Scientist: The target is a ferredoxin from Bacteria candidate phyla: MDKKIKKIKINEDICIGCGACGITAPEAFGYDNERAKATVKEGAEDTDNEKIKEAVRRCPVQAISIEE

The starting nanobody, numbered sequentially like the target, is: QVQLVESGGGSVQAGGSLRLSCAASGNTSNIIWMGWFRQGPGKEREGVASIMIDYGNTYYTDSVKGRFTISQDNAKNTIYLQMNSLKPEDTAMYFCAGLVLYYDYDYDPYDDFYWGRGTQVTVSS

In silico complex, binder last:
């Protein structure tokens, strides 16, 4: 039985701005066009946790971390 | 399906310049992002530079800012990486990547990453 996600962080120093996470889990991740960085939306931990975990796996630079 | 082909790699002395190209072919109309990654000897693959195709936003890793420039030619479905002031630590296999947005009738929008085979850049001191 999977643990619920408690915290989501994006390492902005590593994030390359590809936008894949916001496509994979749009309820959890947004995008800051001026900074060219992904963002974590308010309340993201309460959205579809499987989509969030998929976004973590698909990040080509592993910029997303989660705490369960 | 999308194919990415890198070219322009080679050997140069430190301080020299190279220009890499990555040409996309196949179903290219849904490419929303393209970028360059590199993997040096004994190191993990890292992002180097990228561009959001429709928005034009660019990214550069700190070690290449001011020396490398990514650009695009949308008519040719091609991105370029101009590499100036090359250093021995820039030696790596350079990979092109593309993010394609797919729509699936029964699901949320679907994406996928495509990778080229890489082109070697070697910078001698």

All structures and effects here are computed by modelling the interface, not measured.

Is the Y59V variant, altered in CDR2, predicted to bind the target more weakly than the starting design, or more strongly?

Colleague: More strongly, by prediction. The starting design has no reliable placement on the target, whereas V59 settles against target I16 and A36. A compact hydrophobic side chain probably suits that patch better than a bulky tyrosine. This candidate becomes the current lead.

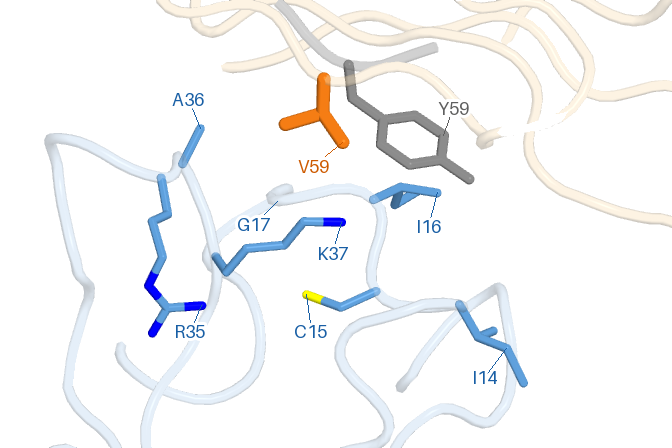
Y59V near target I16 and A36, with the old side chain gray, the new one orange and target residues blue. Dashes in these pictures mark polar contacts in a single prediction; the description keeps to bonds found in a majority of the models.

Scientist: Is complex formation favoured or disfavoured by V59S?

Colleague: Disfavoured, by prediction. Valine's contacts with target I16 and A36 give way to an uncertain pose. Serine is small but polar, so removing tyrosine's bulk is apparently not enough without some hydrophobic surface. V59 stays.

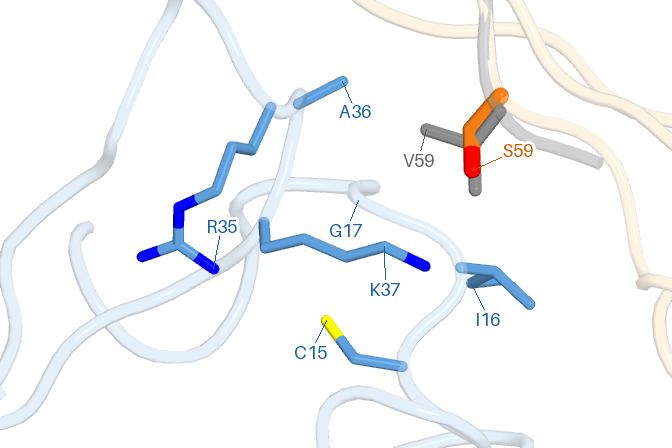
V59S near target I16 and A36.

Scientist: Would you keep or drop I32W, in CDR1?

Colleague: Drop it; predicted binding suffers. I32 only grazes target I23, yet with tryptophan the complex is no longer convincingly modelled. The large ring may crowd the interface or disturb the loop, though that faint contact cannot settle which.

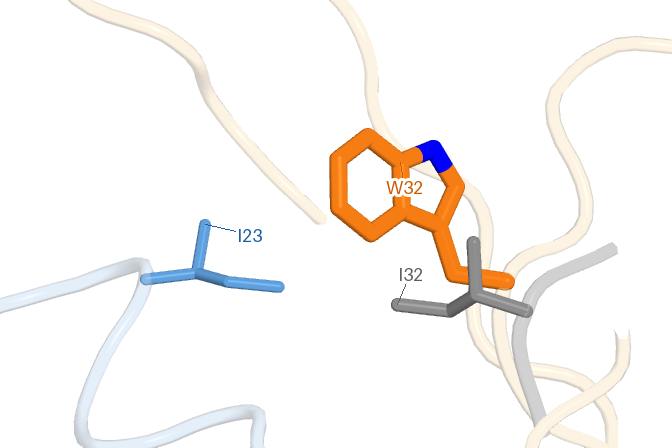
I32W near target I23.

Scientist: Say we engineer W33S into CDR1. Gain, loss, or no real change in predicted binding?

Colleague: A predicted loss. W33 lies against target I16 and C18, and the serine variant finds no dependable pose. Serine presumably cannot replace the broad nonpolar face of the indole ring, so tryptophan stays.

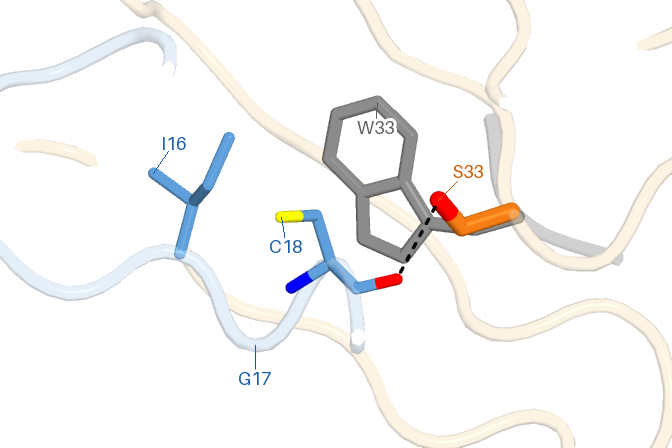
W33S near target I16, G17 and C18.

Scientist: Is a candidate combining I32V, W33Y and, in CDR3, F113L expected to bind more weakly than the current lead, or more strongly?

Colleague: Much more weakly, by prediction, and its placement is uncertain. In the current lead, I32 and W33 meet target I23, I16 and C18, while F113 covers target C18, A20 and P60. Each substitution shrinks a side chain, which may loosen the fit, but none can be blamed individually.

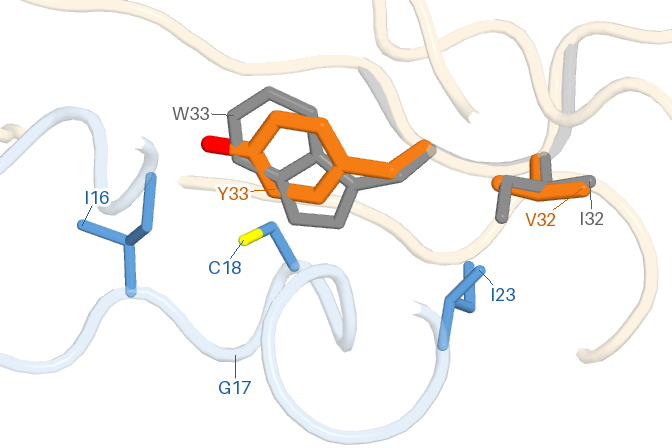
W33Y and I32V laid onto the earlier design's pose, near target I16, C18 and I23.

Scientist: Does M52R, in CDR2, favour or disfavour complex formation?

Colleague: It favours it, in the prediction. M52 just brushes target G17, C18 and Y31; arginine rests against Y31 and hydrogen-bonds to it. Binder W33 also gains contact with target G17 and hydrogen bonds to the backbone of I16 and G17, although binder F37 loses touch with I16. Arginine's long chain and polar tip plausibly suit a tyrosine partner. This is now the current lead.

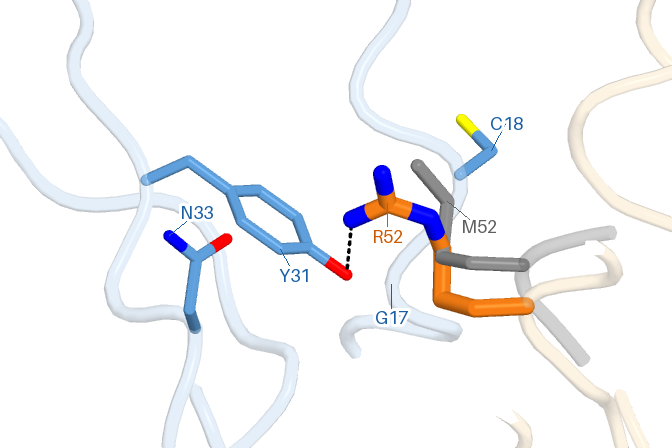
M52R near target G17, C18 and Y31.

Scientist: Would you keep or drop T58I in CDR2 together with Y107G and D111S in CDR3?

Colleague: Keep them; predicted binding improves greatly. Binder positions 58 and 107 have no consistent target contact before or after. S111 retains aspartate's contact with target I23 and its backbone hydrogen bond to target R58, while the salt bridge to R58 passes from D111 to binder D112. Meanwhile, binder W33 loses its contacts with target G17. The charge pairing may be better placed now, but no substitution is isolated, and all three enter the current lead.

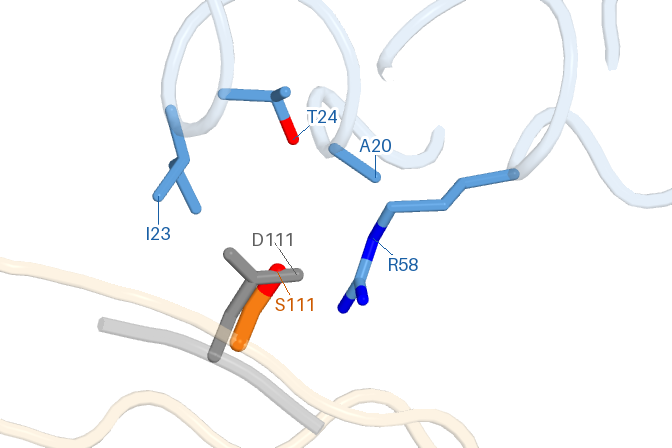
D111S near target A20, I23 and R58.

Scientist: Suppose we introduce R52Y. Gain, loss, or no real change?

Colleague: A large predicted loss. Tyrosine touches target G17, C18 and Y31 and hydrogen-bonds to the backbone of G17, C18 and G19, and binder F37 regains target I16. However, arginine's hydrogen bond to Y31 disappears, as does binder W33's to the I16 backbone. Those particular bonds may matter more than the added contacts, so R52 stays.

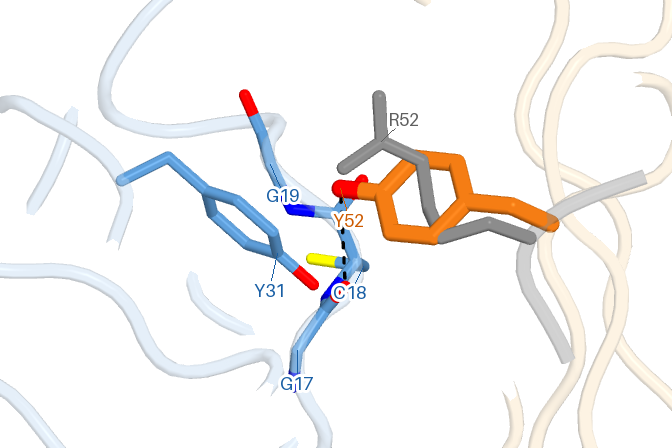
R52Y near target G17, C18, G19 and Y31.

Scientist: Is I32L, combined with L99F and F113A in CDR3, predicted to give weaker or stronger binding?

Colleague: Far weaker, as modelled, with no trustworthy pose. In the current lead, I32 skims target I23, and L99 and F113 share target C18 and A20, with F113 also reaching P60. Enlarging one partner while truncating the other could spoil that hydrophobic fit, though the separate effects are unknown.

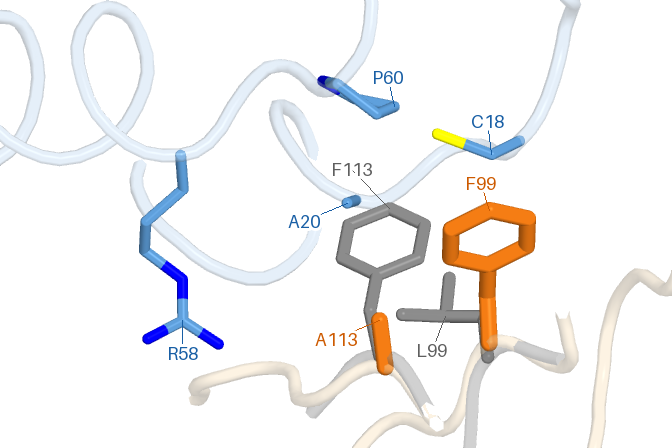
L99F and F113A laid onto the earlier design's pose, near target C18, A20 and P60.

Scientist: Is complex formation favoured or disfavoured by D106Y, in CDR3?

Colleague: Neither; it is predicted to be about the same. Neither aspartate nor tyrosine holds a contact with the target, which probably explains why such different chemistry is tolerated. The current lead keeps D106.

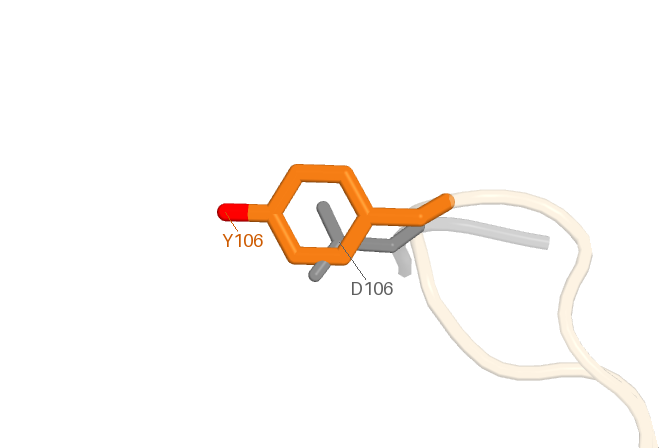
D106Y, with no target residue close enough to draw.

Scientist: Would you keep or drop L99M?

Colleague: Drop it; modelled binding suffers. Methionine meets target C18 and A20 just as leucine does, but the salt bridge between binder D112 and target R58 is lost. Branched leucine may support the CDR3 arrangement better than a flexible, unbranched chain.

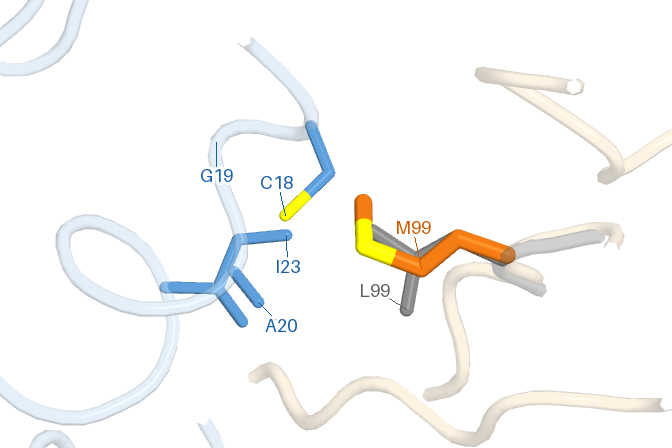
L99M near target C18, A20 and I23.

Scientist: Say we put Y110F into CDR3. Gain, loss, or no real change?

Colleague: No real change is expected. Either ring makes only glancing contact with target I23, so the hydroxyl appears to contribute little. Y110 remains.

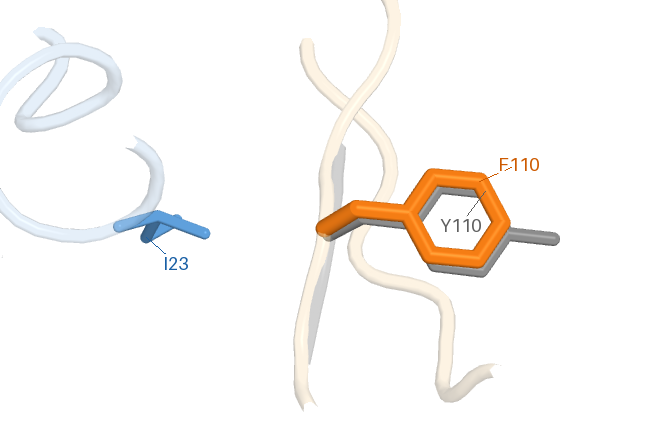
Y110F near target I23.

Scientist: Is a candidate with W33Y, R52Y and F113W predicted to bind more weakly than the current lead, or more strongly?

Colleague: Much more weakly, by prediction. Y33 preserves tryptophan's contacts with target I16 and C18. Y52 adds hydrogen bonds to the target backbone at G17 and C18 but loses the one to Y31. W113 trades target A20 for I16 and hydrogen-bonds to the backbone of target R58.

Elsewhere, binder F37 gains target I16 and binder R45 bonds to the target P60 backbone. But binder S50 and N57 lose their hydrogen bonds to the backbone of target I16 and N33, and V59 leaves I16. CDR2's hold seems to slip. R52Y alone is already strongly unfavourable in the models, so this says little about the other substitutions.

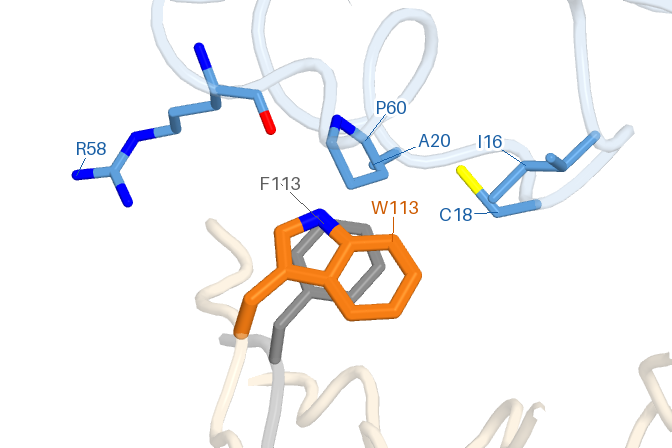
F113W near target I16, C18, A20, R58 and P60.

Scientist: Does N57Q, in CDR2, favour or disfavour the complex?

Colleague: Neither, as far as the prediction shows. Glutamine preserves asparagine's hydrogen bond to the backbone of target N33 and adds contact with N33 and A36, without evident benefit. Either amide seems adequate, and N57 stays.

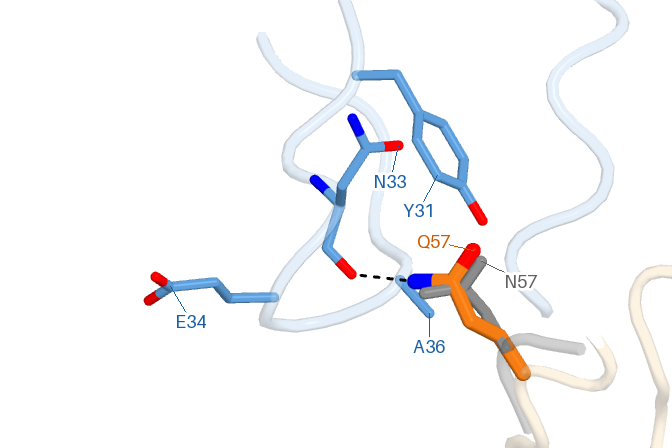
N57Q near target N33 and A36.

Scientist: Would you keep or drop the combination of L99K, Y110I and F113L?

Colleague: Drop it; predicted binding suffers badly, and the pose becomes doubtful. Lysine brings charge to where L99 meets target C18 and A20, leucine removes the ring covering those residues and P60, and isoleucine replaces a ring that skims target I23. Burying a charge is a plausible cost, but it isn't tested separately.

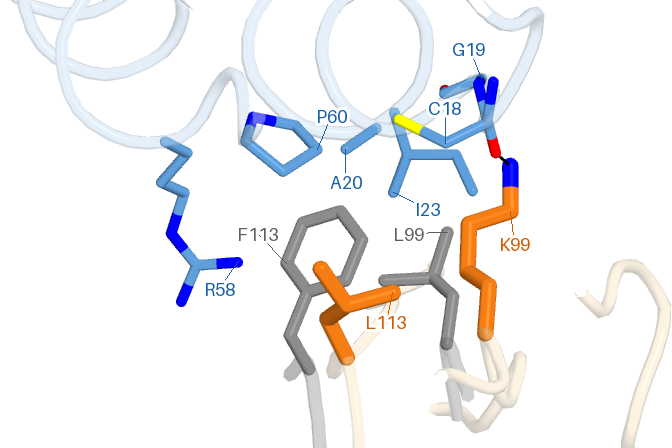
L99K and F113L near target C18, A20 and P60.

Scientist: Say we engineer in W33V, N57T and D112S. Gain, loss, or no real change?

Colleague: A large predicted loss, leaving no credible pose. In the current lead, W33 covers target I16 and C18 and bonds to the I16 backbone, N57 bonds to the target N33 backbone, and D112 pairs with target R58. The replacements remove the ring, the amide and the charge, and any of those losses could contribute.

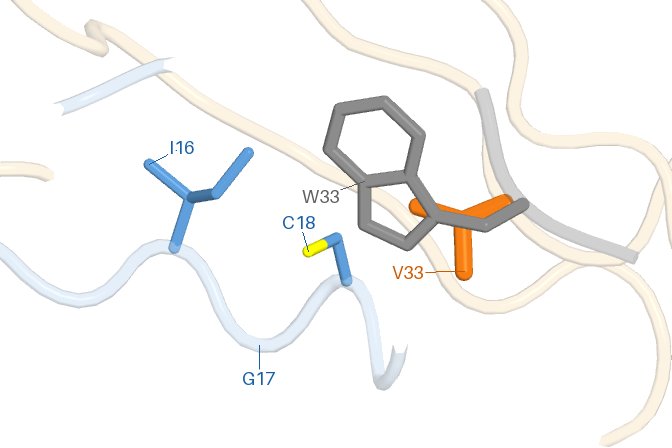
W33V near target I16, G17 and C18.

Scientist: Which design comes out best overall?

Colleague: The one carrying M52R, T58I, Y59V, Y107G and D111S. It is predicted to bind far better than the starting design, with a confidently modelled interface: QVQLVESGGGSVQAGGSLRLSCAASGNTSNIIWMGWFRQGPGKEREGVASIRIDYGNIVYTDSVKGRFTISQDNAKNTIYLQMNSLKPEDTAMYFCAGLVLYYDYDGDPYSDFYWGRGTQVTVSS

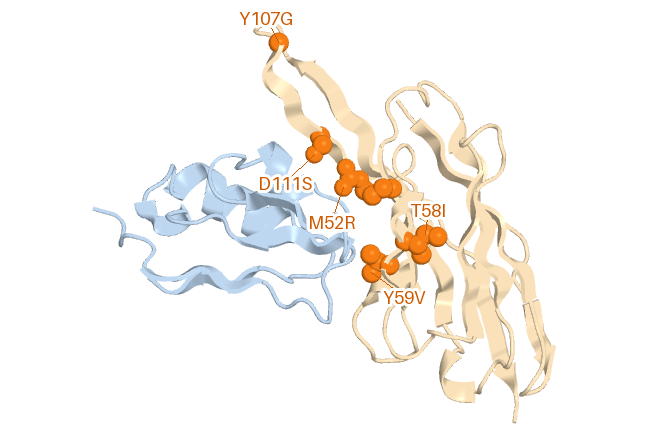
The final complex, with the target pale blue, the binder pale orange and side chains that differ from the start as orange spheres.

Scientist: What does this target want from a binder?

Colleague: The predictions favour close hydrophobic cover: binder W33 over target I16 and C18, a compact V59 against I16 and A36, and L99 with F113 over C18 and A20. Binder L101 and S111 meet target I23, while F113 and framework F37 and W115 gather around target P60.

They also favour specific polar partners: binder R52 for target Y31, an acidic D112 for target R58, S50 for the I16 backbone, and an amide at binder position 57 for the N33 backbone. Binder D62 sits near the like-charged target D13, but no candidate tests changing it.

The predictions argue against tryptophan at binder position 32, serine at 33, serine or tyrosine at 59, tyrosine at 52 and methionine at 99, and against every tested combination that replaces F113. Positions 106 and 110 tolerate the single substitutions tried. Above all, the predictions favour preserving the hydrophobic fit and its surrounding polar bonds over simply adding contacts.